Researcher: How does a nanobody hold a surface where exposed hydrophobic side chains sit among charged ones? That is the problem at this site on a response regulator receiver domain-containing protein from Maribacter.

The target sequence is: MDNNIKVCVIDDDEVFQYTIFHTLQAHKTVDRIISFTDGAEAMTFFKENKDNHSILPDIIFLDVNMPVMDGYKFMDEYIDLIPKITKNITIYILSSSVDLVDFEKTKKIKEVTDYIIKPIRDTQLTKILAEL

The starting nanobody is: QVQLQESGGGLVQAGGSLRLSCAASGTIFSDSSMGWYRQAPGKERELVASITGSGKTKYADSVKGRFTISRDNAKNTVYLQMNSLKPEDTAVYYCAVLQEVPGGTRSLQVYWGQGTQVTVSS

The two are predicted to dock like this:
Amino acid sequence: MDNNIKVCVIDDDEVFQYTIFHTLQAHKTVDRIISFTDGAEAMTFFKENKDNHSILPDIIFLDVNMPVMDGYKFMDEYIDLIPKITKNITIYILSSSVDLVDFEKTKKIKEVTDYIIKPIRDTQLTKILAEL
Amino acid sequence: QVQLQESGGGLVQAGGSLRLSCAASGTIFSDSSMGWYRQAPGKERELVASITGSGKTKYADSVKGRFTISRDNAKNTVYLQMNSLKPEDTAVYYCAVLQEVPGGTRSLQVYWGQGTQVTVSS
């Protein structure tokens, strides 16, 4: 259709990155997929492009368990950047396991839409993308 | 629908021990996370101890070394062994289960018990 959804995936797991890229590519509403395996590189991207509506994603899938800059540290810095970003960006947190501590941490971050378990299924992606 | 029933609360002297149990009925997934929260009068509910489906445990700093969480997957039951109890441990203790919402969304939901009172007298 006429949807130009731009998706960002921040996850150090190369197998997950490969899988979600191909699943997203099958969705005609997805215009661009931006991938980072390093939270610090992703943060630099957002700092450099905060005013660029055409490059900024509509949705971020963010893994919590990453080396160097984990998903919680990324969110700490991202929240400070939000007042400078003019685009509304939806954020989902991803995890490989069900963990009450991680769930509680995530629920305290009001900027996160939901916390979901990897792998993301195609039917789940279809629903998430349709609600954007 | 998941239902949780706590038991084992009561009145105990400081330095004493209690063992809380929580029986879950309904469908409990093997990869669920179970835990115990507590809420003292005038305070927010806090996570005290958790155990994942793989058996990894975590504890609040205030109870480390005194409390032990365990689960019996065959009985869908989670336990909290509370040793060296202090008056500040007085609270209503709630059992919780975190698992996927049915229906393919992969979203998570917490299911709560009704709570059991623990009172620690000096």
């Amino acid at each position: 259709m006429d949807n130009n959804i731009k998706v960002c995936v921040i996850d150090d797991d190369e197998v997950f990155q490969y899988t979600i890229f191909h699943t997203l590519q099958a969705h005609k509403t997805v215009d661009r997929i931006i991938s980072f395996t390093d939270g610090a590189e992703a943060m630099t991207f957002f700092k450099e492009n905060k005013d660029n509506h055409s490059i900024l994603p509509d949705i971020i899938f963010l893994d919590v368990n990453m080396p160097v800059m984990d998903g919680y540290k990324f969110m700490d810095e991202y929240i400070d950047l939000i007042p400078k970003i003019t685009k509304n960006i939806t954020i989902y947190i991803l995890s490989s396991s069900v963990d009450l501590v991680d769930f509680e941490k995530t629920k305290k971050i009001k900027e996160v839409t939901d916390y979901i378990i990897k792998p993301i299924r195609d039917t789940q992606l279809t629903k998430i993308l349709a609600e954007l | 629908q998941v239902q949780l029933q706590e038991s084992g609360g009561g009145l105990v002297q400081a330095g004493g021990s209690l063992r809380l149990s929580c029986a879950a009925s309904g469908t409990i997934f093997s990869d669920s996370s179970m835990g115990w929260y507590r809420q003292a009068p005038g305070k927010e509910r806090e996570l005290v101890a958790s155990i994942t489906g793989s058996g990894k445990t975590k504890y609040a700093d205030s109870v480390k070394g005194r409390f032990t969480i365990s689960r019996d997957n065959a009985k869908n039951t989670v336990y909290l062994q509370m040793n060296s109890l202090k008056p500040e441990d007085t609270a209503v203790y709630y059992c919780a289960v975190l698992q996927e919402v049915p229906g393919g969304t992969r979203s998570l939901q917490v299911y709560w018990g009704q709570g059991t009172q623990v009172t620690v007298s000096s």

Modeller: It has to cover the greasy groups without stranding the charges. All structures and binding effects here, however plausible, are computed rather than measured. Numbering is sequential along each chain, and mutations are always in the binder.

Researcher: Predict the outcome of Arg106 to Asn with Leu108 to Ile, both in CDR3.

Modeller: Complex formation is predicted to be disfavoured. Arg106 hydrogen-bonds to the target backbone at Ile117, Lys118 and Pro119, whereas the shorter Asn only meets Gln124. Ile108 keeps leucine's partners, but the binder's Ser33 loses its hydrogen bond to the backbone of target Leu100. Either loss could matter.

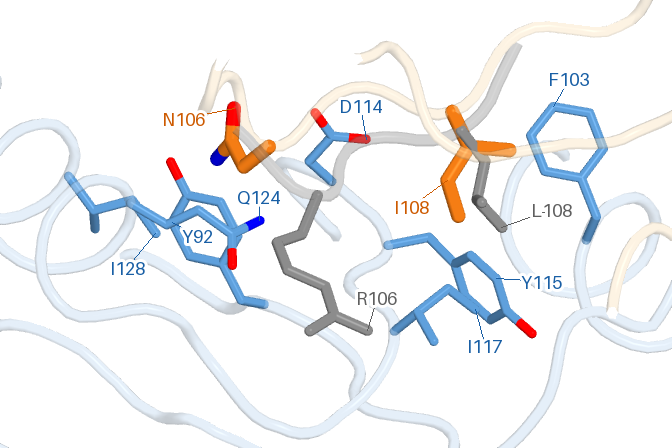
Arg106 to Asn and Leu108 to Ile near target Phe103, Ile117 and Gln124, with old side chains gray, new ones orange and target residues blue. Here and below, any dashes link polar atoms that lie close in one sampled model; the text goes by what most predictions agree on, which may be fewer bonds.

Researcher: Is binding diminished with Ser33 to Tyr, Lys58 to Trp and Arg106 to Phe?

Modeller: Yes, greatly, by prediction. The variant cannot be placed reliably. Aromatics replace a polar contact in CDR1, the CDR2 lysine against target Val101 and the arginine's hydrogen bonds, so crowding is plausible.

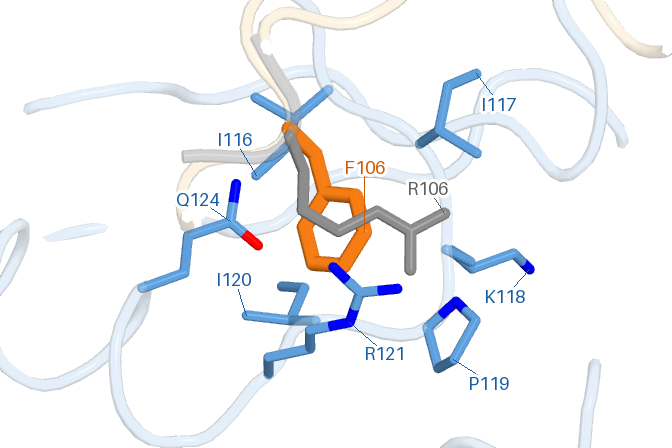
Arg106 to Phe, laid onto the earlier pose, by target Ile117, Pro119 and Arg121.

Researcher: Would Leu98 to Phe with Arg106 to His improve on the reference?

Modeller: No, a large predicted setback, with no dependable pose. CDR3's Leu98 nestles against target Val98, Leu100 and Phe103, where a rigid ring may fit poorly, though His106 could also be responsible.

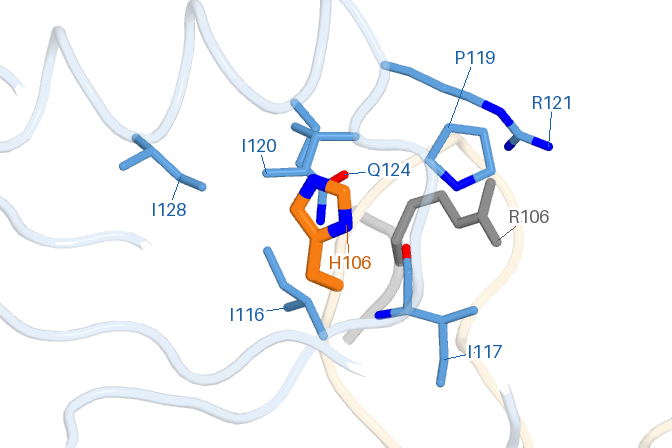
Arg106 to His, laid onto the earlier pose, near target Ile117, Arg121 and Gln124.

Researcher: What do Gln99 to Lys, Thr105 to Tyr and Val110 to Ile, all in CDR3, do to affinity?

Modeller: They lower predicted affinity. Tyr105 reaches target Lys127 and hydrogen-bonds to Glu131, and Ile110 adds contact with target Leu100, while Lys99 finds no lasting partner. However, the backbone hydrogen bond from position 105 to target Gln124 goes, as does Arg106's to Lys118. Those losses may outweigh the gains.

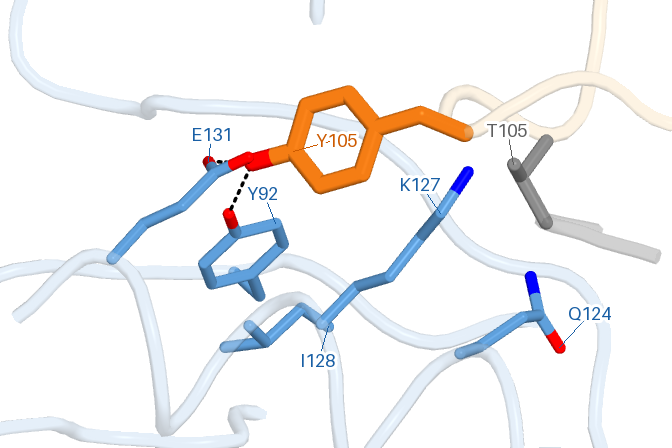
Thr105 to Tyr beside target Gln124, Lys127 and Glu131.

Researcher: How does complex formation respond to Lys58 to Arg with Arg106 to Gly?

Modeller: It is predicted to be favoured, and this becomes the reference. Arg58 keeps the contact with target Val101 and adds a salt bridge to Asp99. Gly106 gives up the arginine's hydrogen bonds but removes a positive charge near target Arg121. Either change might supply the gain.

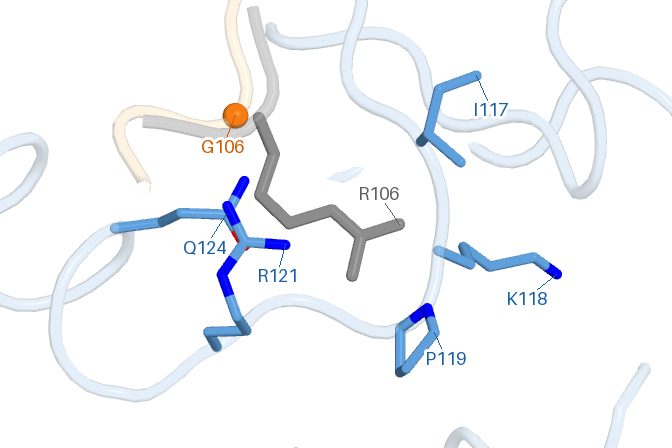
Arg106 to Gly near target Ile117, Pro119 and Arg121.

Researcher: Do Leu98 to Asp and Gly106 to Pro weaken binding?

Modeller: Yes, severely in the prediction, and no trustworthy pose emerges. Asp would bring a charge into the hydrophobic patch that Leu98 covers, and proline restricts a previously flexible loop position. Both are plausible costs.

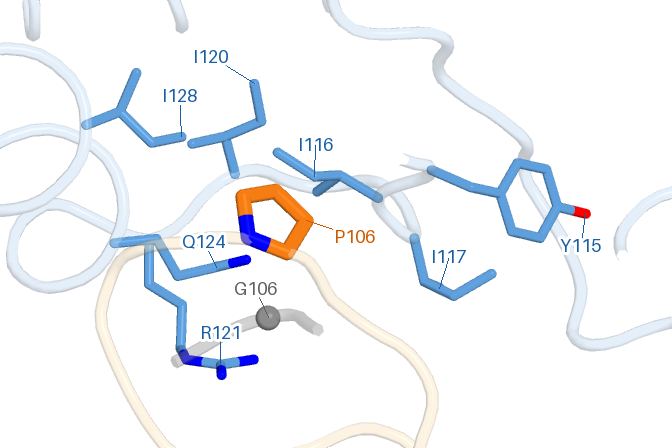
Gly106 to Pro, laid onto the earlier pose, near target Ile117, Arg121 and Gln124.

Researcher: Would Ser50 to Ile with Arg58 to Tyr, in CDR2, be an improvement?

Modeller: No, a major predicted setback, with the placement uncertain. Tyr cannot reproduce the salt bridge to target Asp99, and Ile may be too bulky where the small serine meets target Leu100.

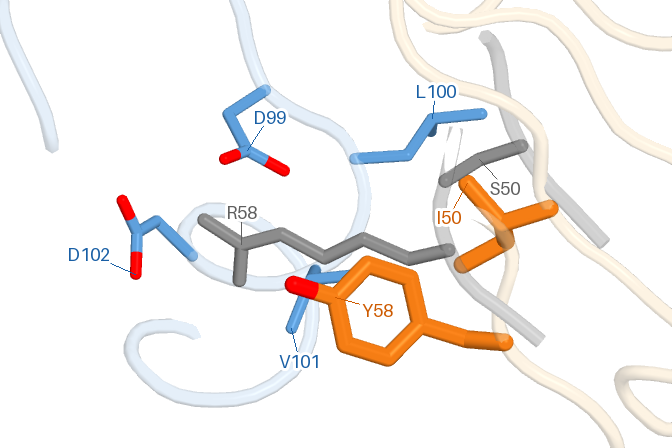
Ser50 to Ile and Arg58 to Tyr by target Asp99, Leu100, Val101 and Asp102.

Researcher: Tell me what Thr52 to Asn, Glu100 to Arg and Gly106 to Arg do to affinity.

Modeller: They raise predicted affinity, giving a new reference. The contacts don't explain why. CDR2 position 52 loosens against target Asp99, CDR3 position 100 loses a salt bridge to target Arg121, and the restored Arg106 only grazes target Asp114 and Gln124.

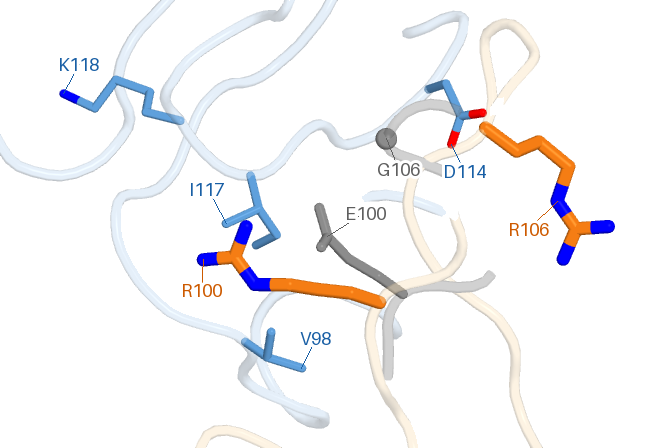
Gly106 to Arg and Glu100 to Arg near target Val98, Asp114 and Ile117, with the old binder laid onto the new pose.

Researcher: Predict the outcome of Arg100 to Val with Thr105 to Leu.

Modeller: Complex formation is predicted to be favoured, so both carry forward. Val100 rests against target Ile117, a hydrophobic contact the arginine lacked. Leu105 keeps the backbone bond to target Gln124, though not threonine's contacts with Lys127 and Ile128. Arg106 regains bonds to the target backbone at Lys118 and Pro119, suggesting a better seated loop, although Val110 leaves target Phe103.

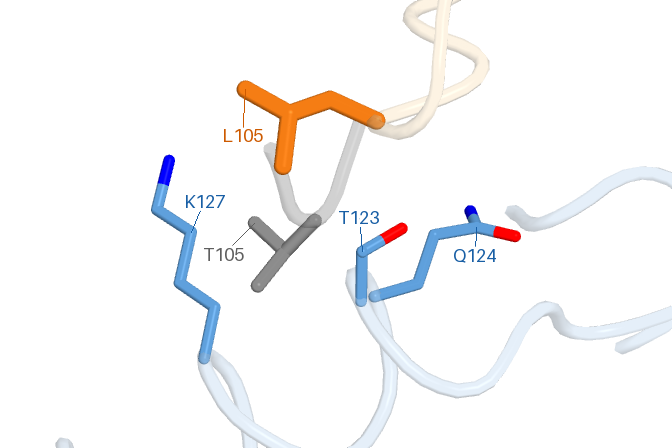
Thr105 to Leu by target Thr123, Gln124 and Lys127, with the old binder laid onto the new pose.

Researcher: Is binding diminished with Asp31 to Leu, Ser33 to Ala and Arg106 to Gly?

Modeller: Yes, modelled binding falls. CDR1 position 31 remains peripheral. Ala33 keeps serine's neighbours but has no hydroxyl for the backbone of target Leu100, Gly106 forfeits the arginine's hydrogen bonds, and Arg58 loses a salt bridge this reference makes to target Asp102. Gly106 appeared in an earlier improvement, so its effect may depend on context.

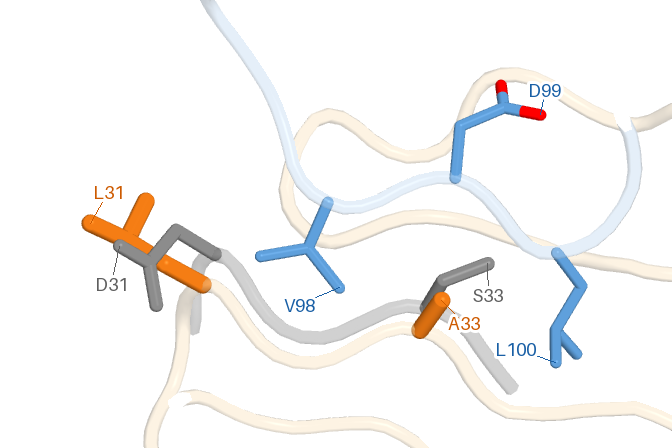
Ser33 to Ala and Asp31 to Leu by target Val98, Asp99 and Leu100.

Researcher: Would Ala96 to Arg with Leu108 to Ala improve our hit?

Modeller: No, a large predicted setback. Arg96, at the base of CDR3, forms a salt bridge with target Glu104, and Arg106 finds acidic partners too. But Ala108 abandons target Val98, Tyr115 and Ile117, while framework Tyr37 and Leu47 slip off target Leu100. Extra salt bridges apparently cannot replace that hydrophobic cover.

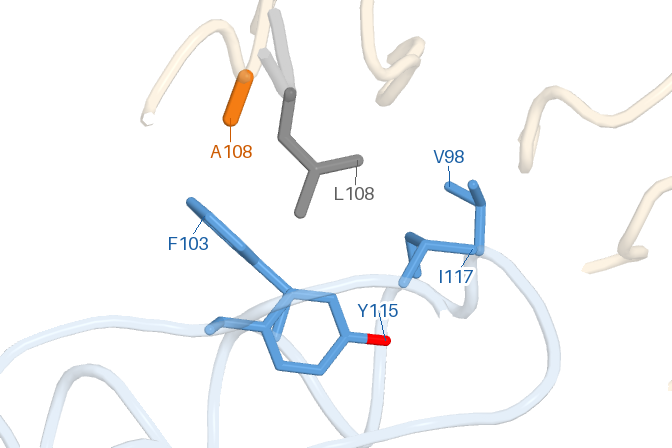
Leu108 to Ala near target Val98, Phe103, Tyr115 and Ile117.

Researcher: What happens to affinity with Ser33 to Thr and Asn52 to Ile?

Modeller: Predicted affinity drops sharply. In this reference Asn52 hydrogen-bonds to target Asp99, which Ile cannot do. Thr33 bonds to the target backbone at Val98 instead of Leu100 and also leaves Asp99. That carboxylate losing two neighbours may explain the drop.

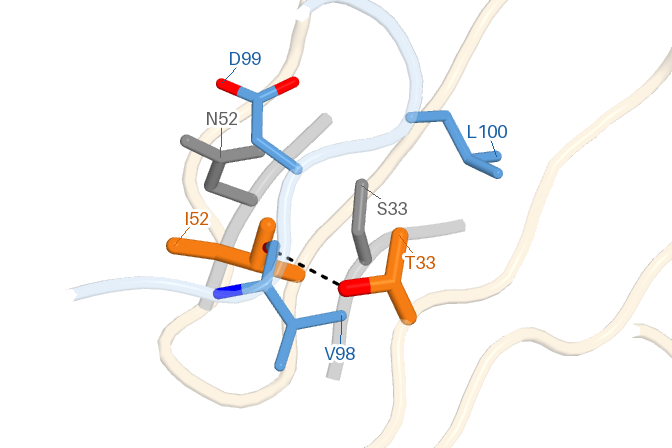
Ser33 to Thr and Asn52 to Ile by target Val98, Asp99 and Leu100.

Researcher: And complex formation with Asn52 to Tyr and Leu108 to Trp?

Modeller: It is predicted to be strongly disfavoured. Tyr52 still bonds to target Asp99. Trp108 gains target Phe103 and a bond to Tyr115's backbone, but loses Val98 and Ile117. Ser33's hydrogen bond and Arg58's bridge to target Asp102 also disappear, as though the larger rings shift the binder.

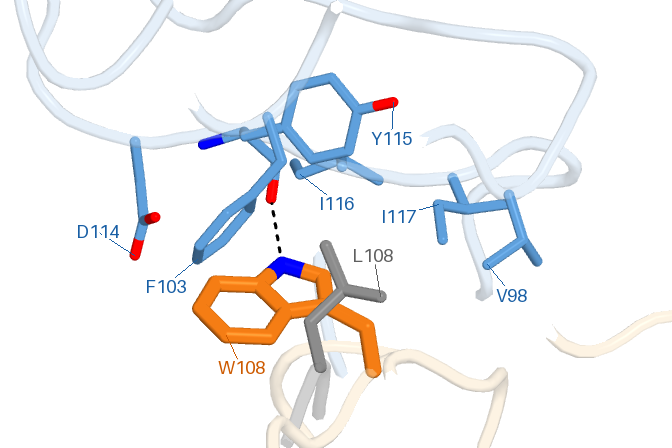
Leu108 to Trp among target Val98, Phe103, Tyr115 and Ile117.

Researcher: Do Ser32 to Tyr and Ala96 to Leu diminish binding?

Modeller: Yes, according to the prediction. Tyr32 in CDR1 hardly engages the target. Leu96 reaches target Leu100, but the binder's Tyr37 and Ser33 lose their contact and hydrogen bond with it, respectively. As with Arg96, added bulk may displace existing partners.

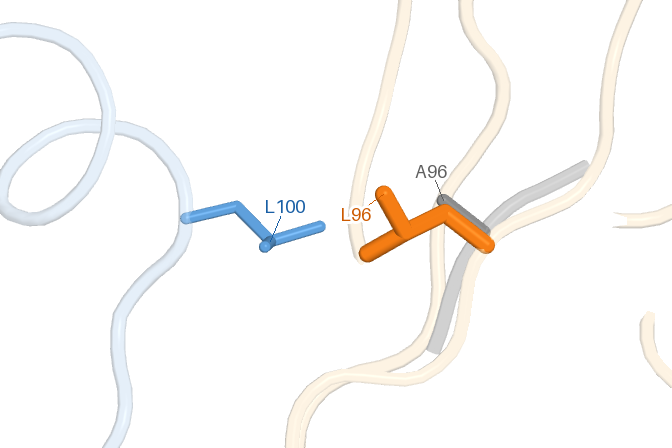
Ala96 to Leu beside target Leu100.

Researcher: Would swapping the reference for Leu105 to Pro with Arg106 to His help?

Modeller: No, a predicted setback. Pro105 touches target Lys127, but the loop's backbone bonds from positions 104 and 105 to target Thr123 and Gln124 vanish, perhaps because proline lacks an amide hydrogen and constrains the chain. His106 trades arginine's backbone partners for target Asp114.

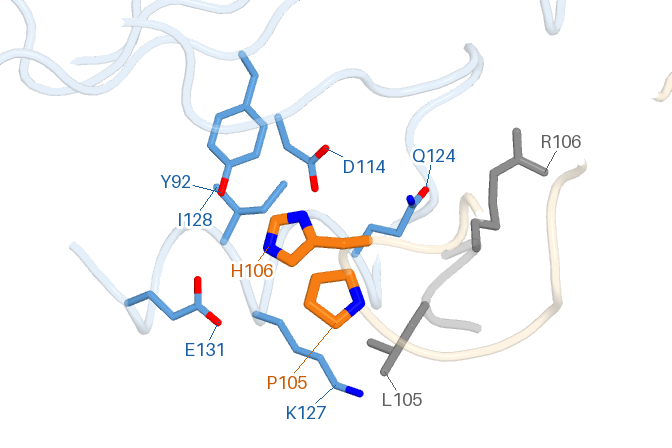
Arg106 to His and Leu105 to Pro near target Asp114, Gln124 and Lys127, with the old binder laid onto the new pose.

Researcher: What do Leu98 to Tyr and Arg106 to Asp do to affinity?

Modeller: They lower predicted affinity greatly, leaving no credible pose. Asp106 might complement target Arg121, but it cannot donate arginine's hydrogen bonds, and Tyr98 may crowd the hydrophobic patch.

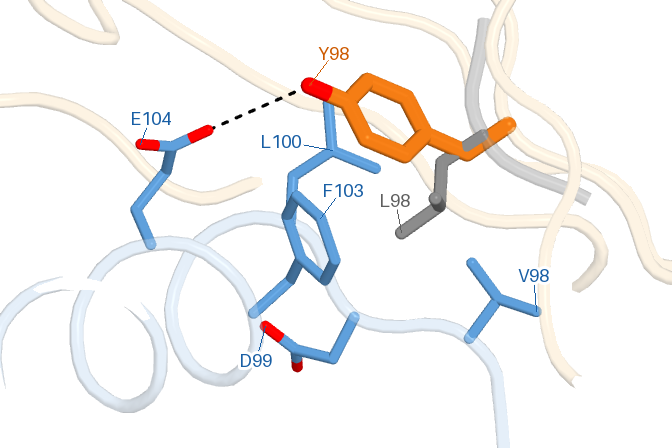
Leu98 to Tyr by target Val98, Leu100 and Phe103.

Researcher: Which design comes out best, and what does this target want?

Modeller: The reference carrying Thr52 to Asn, Lys58 to Arg, Glu100 to Val and Thr105 to Leu is predicted to be far better than the start, with a confidently modelled interface.

Its sequence is: QVQLQESGGGLVQAGGSLRLSCAASGTIFSDSSMGWYRQAPGKERELVASINGSGKTRYADSVKGRFTISRDNAKNTVYLQMNSLKPEDTAVYYCAVLQVVPGGLRSLQVYWGQGTQVTVSS

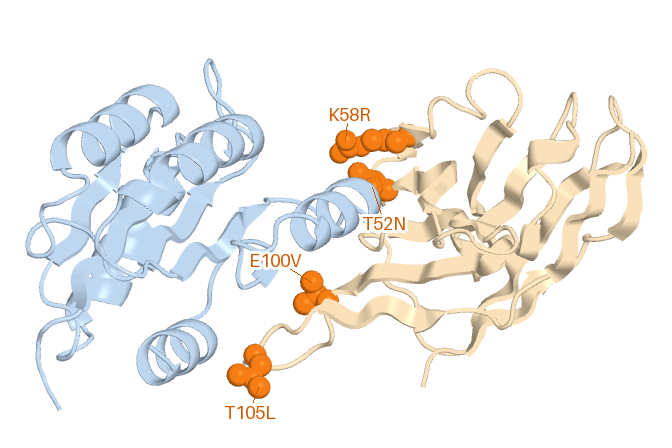
The final complex, target pale blue and binder pale orange, with side chains that differ from the start as orange spheres.

Modeller: The predictions favour aliphatic cover for the target's hydrophobic patch: Leu98 over Val98, Leu100 and Phe103, Leu108 over Val98, Tyr115 and Ile117, and Val100 against Ile117. Framework Tyr37 and Leu47 help enclose target Leu100, with small residues at binder positions 50 and 96.

Around that patch they favour precise polar partners: Ser33 for the backbone of target Leu100, Tyr37 for Glu104, Asn52 for Asp99, and Arg58 for Asp99 and Asp102. CDR3 positions 104 and 105 need a backbone free to bond to target Thr123 and Gln124. Arg106 suits the target backbone from Ile117 to Pro119 in this design, despite nearby Arg121.

They discourage rings or charge at binder position 98, much larger or smaller residues at 108, bulk at 33, 50 or 96, and proline at 105 or 106. Since mutations always came in groups, each preference is an inference.